The target is a HigA2-like helix-turn-helix domain-containing protein from Pseudomonas.

Target sequence: MINAETSSGNVYADLGLADADTMQAKARVVATMLQIIEELRLSFDCTARLAGIPEDELKAILAGQFRSHPLSALERIQKEIQQCTET

Starting minibinder sequence: GEEAEEAIAELIDMLQIVLLRIINARKRGKPPNSPDFKDAISALIEALKALSGVMDPKLKKRLKDELRFVAELYGRDEDFLKRIDKI

A model of the two together, with the target as the first chain:
């Protein structure tokens, strides 16, 4: 029944949500954080210290609790994590 | 109620994250065979199943379709597809 055309790649847009582009941008940032963590096998404790936030806050963001965070705040966290891995 | 709405929102956010990560892995020419993808997809299936009784039927159908798309991109894991269909 399901074919390759059932998703646009933006679940928020597929659901008709008003802020779909902003929410997808936030999700993309969080997905990038998870990719960095996986590729470098970082612990959540180490990642939280790199980003300058509490470990519980990092875990919540990575578990889908990022709606209340401004996009710029999420981008800063990603940048801190990525910047340390480039040195 | 309110707790269910929050859990549904978190499910949508996590679904979007996993979808983006799998799309990115496929663009890089790598099969998404990380244990993290397998565990993440399983968690999404169980969360959707747990919340399906309190979802609008149209929302449930859309999320099943999105999750089925994720499972197909993962590599058409027949166990995932069967579990999704049972929701």
């Amino acid at each position: 029944m399901i074919n390759a055309e059932t998703s646009s790649g933006n679940v928020y847009a597929d659901l008709g949500l008003a802020d779909a582009d902003t929410m997808q941008a936030k999700a993309r940032v969080v997905a990038t954080m998870l990719q960095i963590i996986e590729e470098l096998r970082l612990s959540f404790d180490c990642t939280a210290r790199l980003a300058g936030i509490p470990e519980d806050e990092l875990k919540a963001i990575l578990a889908g609790q990022f709606r209340s965070h401004p996009l710029s705040a999420l981008e800063r966290i990603q940048k801190e994590i990525q910047q340390c891995t480039e040195t | 109620g309110e707790e269910a709405e929050e859990a549904i929102a978190e499910l949508i956010d996590m679904l979007q994250i996993v979808l983006l990560r799998i799309i990115n892995a496929r663009k890089r020419g790598k099969p998404p065979n990380s244990p993290d993808f397998k565990d993440a997809i399983s968690a999404l299936i169980e969360a959707l199943k747990a919340l399906s009784g309190v979802m609008d039927p149209k929302l449930k159908k859309r999320l099943k379709d999105e999750l089925r798309f994720v499972a197909e991109l993962y590599g058409r894991d027949e166990d995932f597809l069967k579990r999704i269909d049972k929701i």

All structures and binding outcomes described here are computed predictions, not measurements.

The first round applies L20V + L59Y to the starting binder, which serves as the parent. L20, in helix 1, rests against target A27 and R28, while L59, in helix 3, meets target L15. The pair is predicted to be tolerated, with no clear gain, and the parent is kept. The shorter valine trades target A27 for A31, and the tyrosine reaches target L17 as well as L15. Both positions may accept some variation, although opposing effects could also cancel.

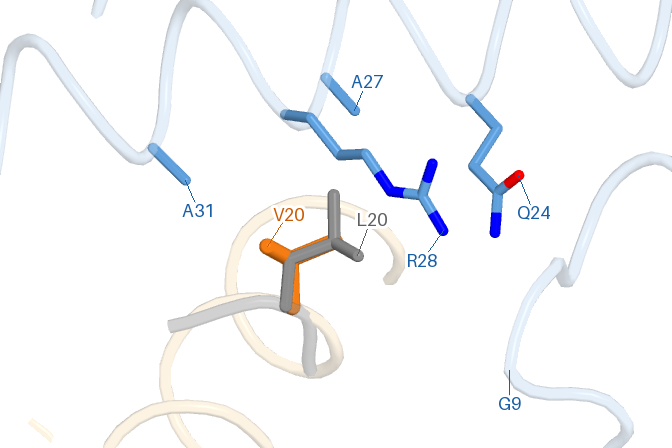
L20V near target A27, R28 and A31, with the old side chain in gray, the new one in orange and target residues in blue. In every panel, a dashed line is a polar contact in that particular model; a bond that most other predictions lack is treated as absent in the text.

Round two makes the edit D13Y in helix 1. The aspartate hydrogen-bonds to target Y12, forms a salt bridge with R67 and lies against G64 and F66. The edit is predicted to be severely damaging and is discarded. No reliable binding arrangement emerges, plausibly because a bulky, neutral ring cannot replace a small carboxylate between these polar partners.

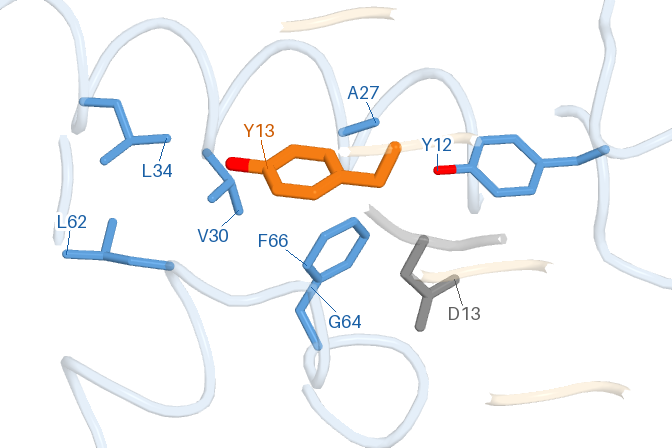
D13Y with target Y12, L34, G64 and F66.

Round three introduces R21D, further along helix 1, where the arginine contacts target A31 and L34 and pairs with E38. This edit is computed to be favorable, and the design becomes the parent. D21 retains only the L34 contact, but binder R28 takes up the salt bridge to target E38, and binder L20 gains target A31. Removing a long side chain may let its neighbors settle against the target helix, though the contacts do not establish this.

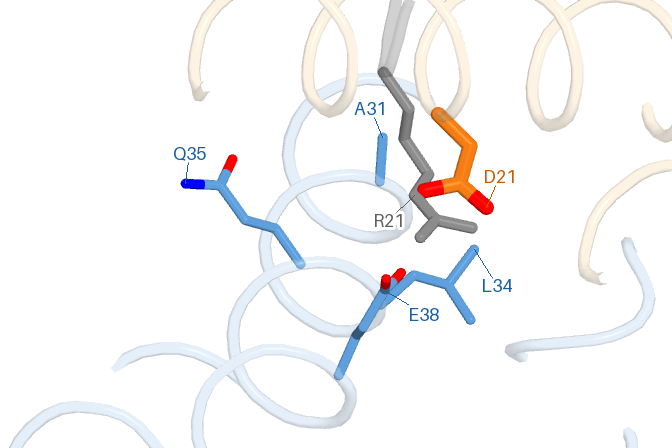
R21D with target A31, L34, Q35 and E38.

Round four combines L59M + F69Y in helix 3. L59 touches target L15, and F69 lies against I2, T6 and S7 near the target's N terminus. The combination is predicted to stabilize the complex and is carried forward as the new parent. M59 keeps L15, while Y69 keeps T6 and S7 but leaves I2. Elsewhere, binder N33 gains target L34 and Q35, as binder D21 and R28 lose their links to target L34 and E38, respectively. Flexible methionine may fit the leucine well, and tyrosine may suit a polar loop, but neither edit can be credited alone.

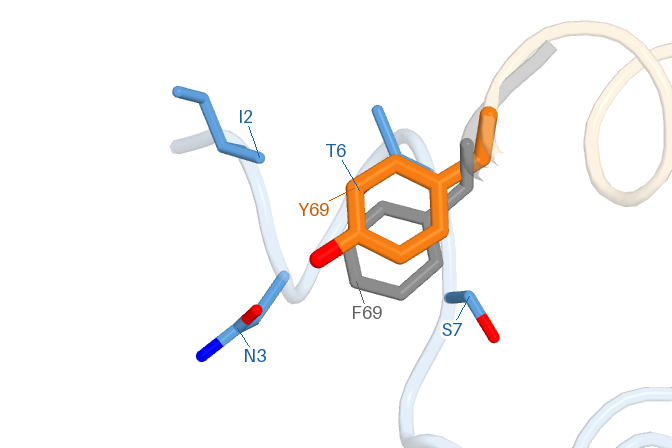
F69Y with target I2, N3, T6 and S7.

In round five, R28H replaces a helix 1 arginine that now only grazes target Q35. The design ranks worse and is dropped. Histidine makes the same marginal contact, so the local packing explains little. The loss of positive charge near target E38 and E39 may matter, and the distant hydrogen bond from binder R62 to the backbone of target T6 also disappears.

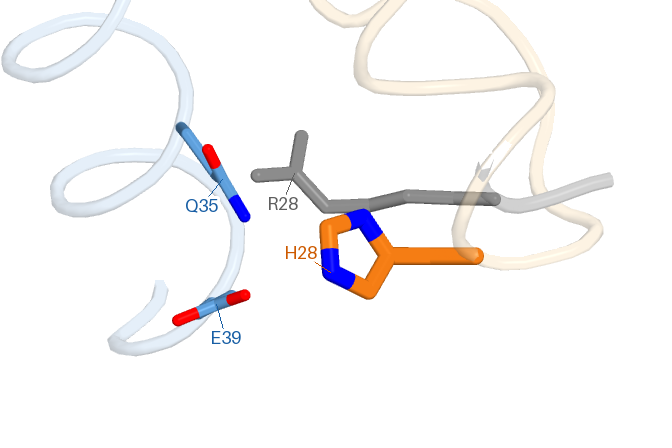
R28H with target Q35 and E39.

Round six tests D13N + R62K. D13 holds target Y12, F66 and R67, while R62, in helix 3, bonds to the backbone of target T6 and leans on D14 and L15. The pair is computed to be unfavorable, and the parent stands. N13 preserves the Y12 hydrogen bond and adds one to the backbone of target G64, but cannot form the salt bridge. K62 bonds to the backbone of target D14 instead of T6. Either the missing charge or the redirected bond could be responsible.

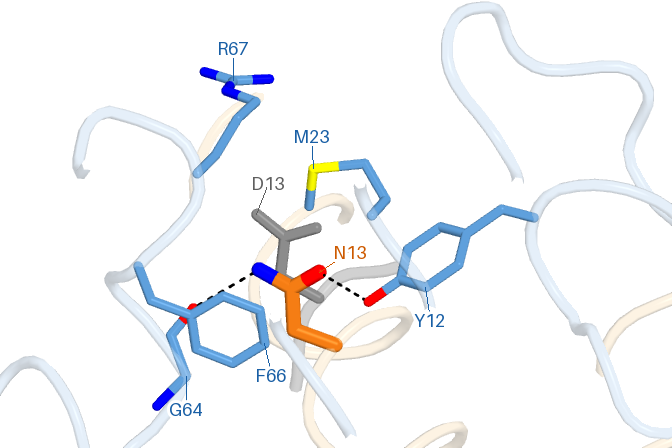
D13N with target Y12, G64, F66 and R67.

Round seven pairs D13E + Q16H, one turn apart in helix 1. Alongside D13 and its bonds to target Y12 and R67, Q16 hydrogen-bonds to target Q24 and the backbone of G9 and V11, and touches Y12 and A27. These edits are predicted to destabilize the complex greatly and are rejected. The model yields no trustworthy placement of the binder. A longer acid or a rigid ring in place of the amide could each upset this polar network.

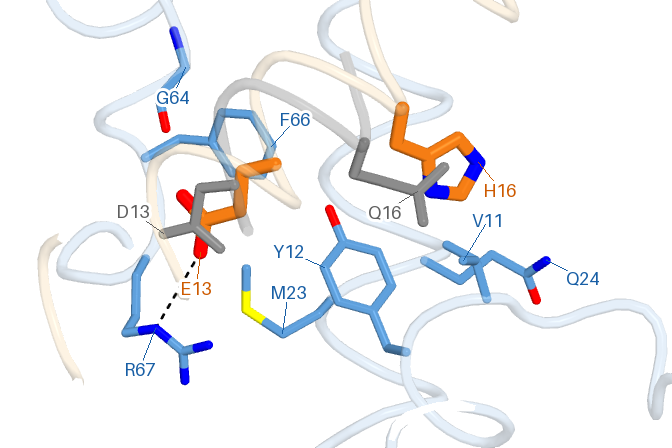
D13E + Q16H with target V11, Y12, Q24 and R67.

The edits in round eight are A9S + L63W. A9, in helix 1, brushes target R67, and L63, in helix 3, sits against target L15. The design ranks far worse and is set aside. Both new residues keep the same partners, yet binder N33 loses target L34 and Q35, and binder R62 loses its bond to target T6. Tryptophan may be too large here and nudge the binder out of position, although a contribution from the serine cannot be excluded.

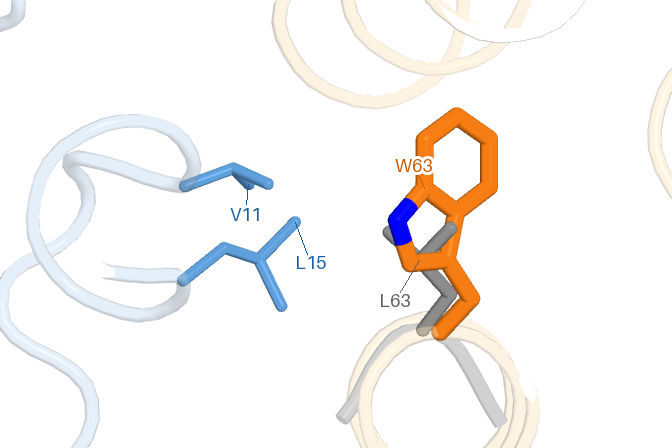
L63W with target V11 and L15.

Round nine makes K61R, at a helix 3 position with no persistent target contact. The edit is predicted to be neutral, leaving the parent in place. Arginine finds no lasting partner either, and a charge-preserving exchange outside the interface would be expected to matter little.

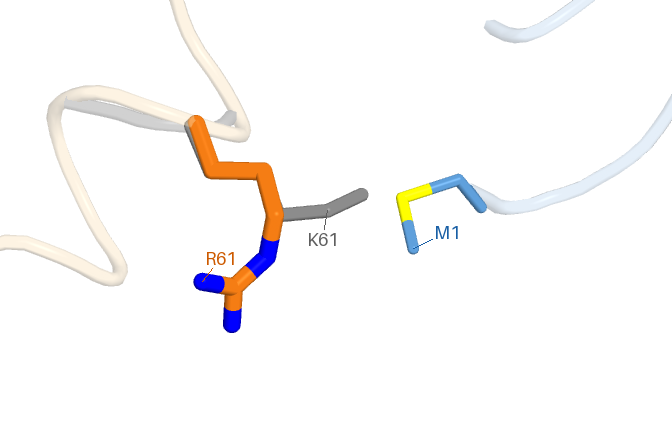
K61R with target M1.

Round ten combines N33H + E66Q. N33, in a binder loop, touches target L34, Q35 and E38. E66, in helix 3, hydrogen-bonds to target S7 and rests against V11 and the similarly charged D14. The pair is predicted to be damaging and is not retained. Q66 removes the charge repulsion and bonds to both S7 and D14, but H33 disengages from the target, and binder R62 loses target T6 and D14. These losses may outweigh the apparently improved chemistry at position 66.

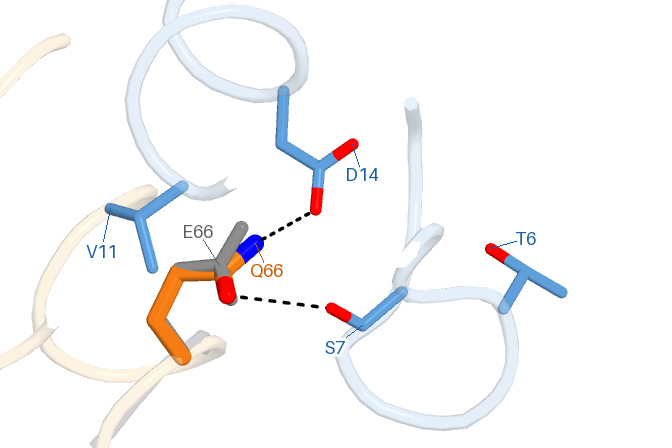
E66Q with target T6, S7, V11 and D14.

Round eleven applies D13E alone, lengthening the side chain that links target Y12 and R67 by one methylene. The edit is computed to be strongly unfavorable and is discarded. Again, no credible bound arrangement is found. Since the charge is unchanged, the site appears to demand the short reach of aspartate. This edit is also sufficient to account for round seven, leaving the effect of Q16H unknown.

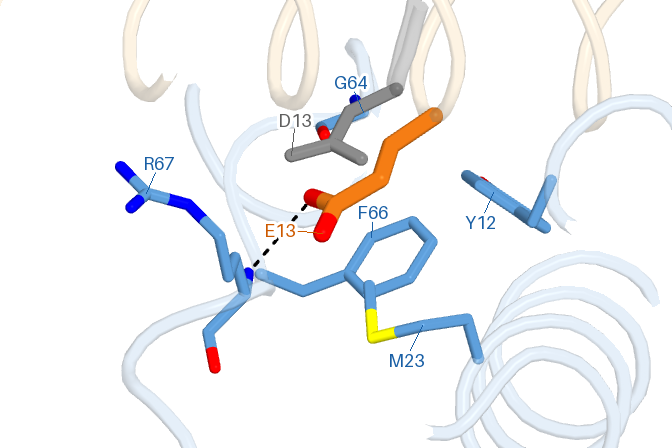
D13E with target Y12, G64, F66 and R67.

In round twelve the edits are L19N + E66D. L19, in helix 1, covers target G9, while E66 bonds to target S7 beside V11 and D14. A large destabilization of the complex is predicted, so the parent remains. N19 only skims G9, and D66 loses the S7 bond while staying close to the negative charge of D14. Both edits seem to loosen the hold on the target's N-terminal loop, and their shares cannot be separated.

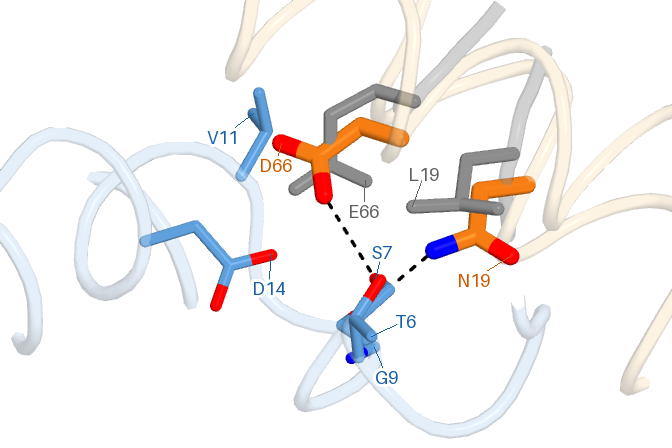
L19N + E66D with target S7, G9, V11 and D14.

Round thirteen introduces A9E + N24F at helix 1 positions that make only glancing contact with target R67 and A31, respectively. This design ranks much worse than the parent and is abandoned. Neither new side chain engages the target consistently, so the glutamate gains no salt bridge to R67. Binder N33 loses target Q35 and binder R62 loses its bond to target T6, but the contacts offer no clear explanation for so large an effect.

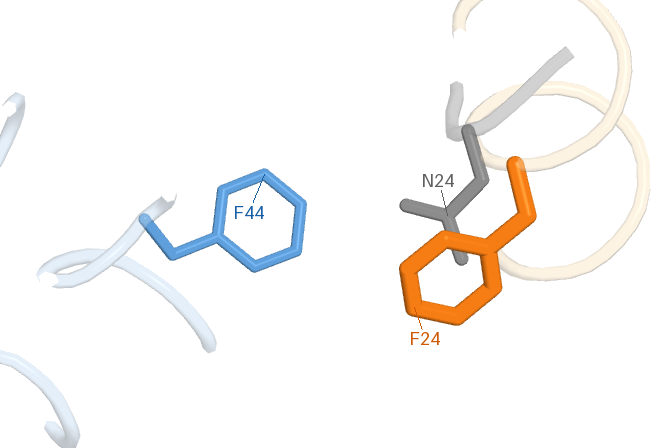
N24F with target F44, the parent binder being superimposed on the new model.

Round fourteen tests I17R + E66Q. I17, in helix 1, nestles against the nonpolar target residues A27, V30 and F66, and E66 bonds to target S7 next to D14. The pair is predicted to be highly damaging and is rejected. R17 leaves the isoleucine's partners and makes only faint contact with target L34, L62, A63 and G64, while Q66 bonds to D14 but not S7. Since the penalty was smaller when E66Q accompanied N33H, the likelier cause is a long, charged side chain on a hydrophobic patch.

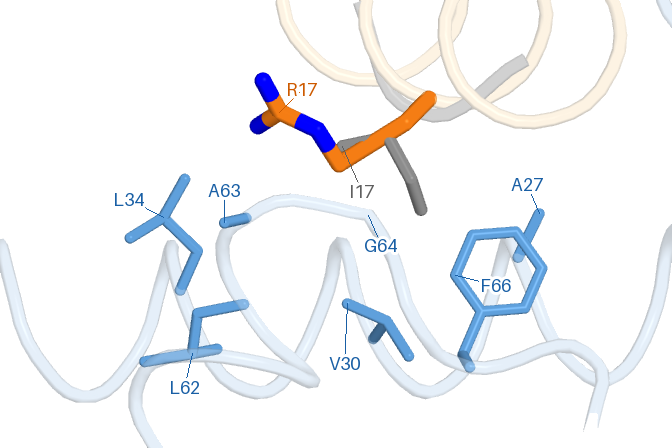
I17R with target A27, V30, L34, L62 and F66.

Round fifteen applies D13F + R62K, replacing the aspartate bonded to target Y12 and R67 and the arginine bonded to the backbone of target T6. The outcome is computed to be very unfavorable, and the parent is unchanged. The binder docks differently, with F13 among target A27, V30, L34, A63, G64 and F66, and K62 in a salt bridge with target D14. Round six shares R62K and suffers less, which points to the phenylalanine. Its nonpolar contacts apparently cannot replace the polar anchor.

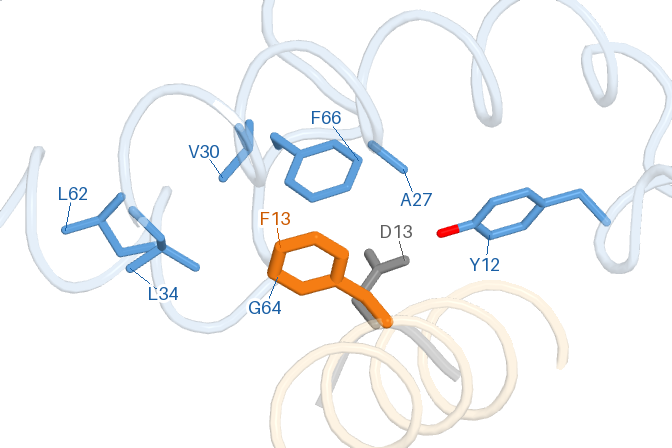
D13F with target Y12, V30, L34 and F66, the parent binder being superimposed on the new model.

Round sixteen combines M14L + L19A in helix 1. M14 lightly touches target A63 and G64, and L19 lies over target G9. The edits are predicted to destabilize the complex and are not kept. L14 remains marginal, A19 no longer reaches the target, and binder L15 and L20 lose target V11 and A31, respectively. Together with round twelve, this suggests that position 19 needs nonpolar bulk, though it is never edited alone.

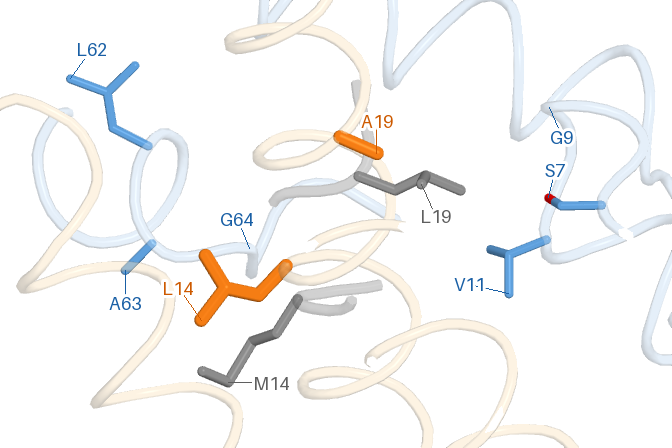
M14L + L19A with target G9, V11, A63 and G64.

The best design overall comes from round four and carries R21D + L59M + F69Y. It ranks better than the starting binder, and its interface is predicted with confidence.

Final sequence: GEEAEEAIAELIDMLQIVLLDIINARKRGKPPNSPDFKDAISALIEALKALSGVMDPKMKKRLKDELRYVAELYGRDEDFLKRIDKI

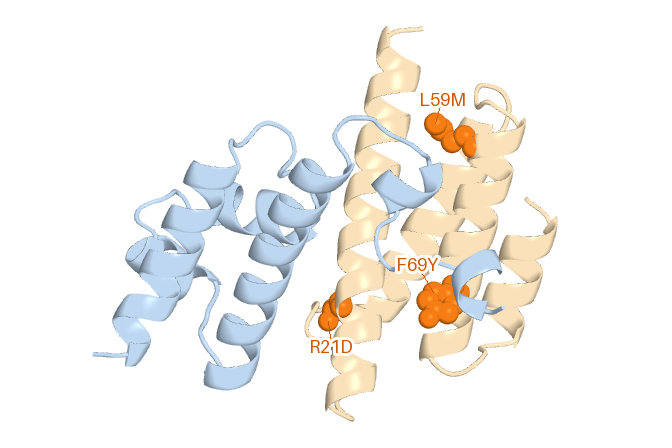
The final complex, with the target in pale blue, the binder in pale orange and side chains that differ from the start as orange spheres.

For this target, the predictions favor a precise polar anchor surrounded by moderately sized hydrophobic residues. The clearest requirement is aspartate at binder position 13, joining target Y12 and R67. In the best model, binder Q16 bonds to the neighboring target loop, I17 and L20 cover the target helix around A27 to A31, and L19 lies over target G9. Binder I12, M59 and L63 gather around target L15.

At the edges, the favored design keeps R62, E66 and Y69 against target T6 and S7, and the small, polar N33 against target L34, Q35 and E38. Aspartate is preferred to arginine at binder position 21, and arginine to histidine at 28, while 61 accepts lysine or arginine. The predictions argue most firmly against a longer or aromatic residue at position 13. On the weaker evidence of paired edits, they also disfavor positive charge at 17, a small or polar residue at 19, a large ring at 63 and a shortened acid at 66.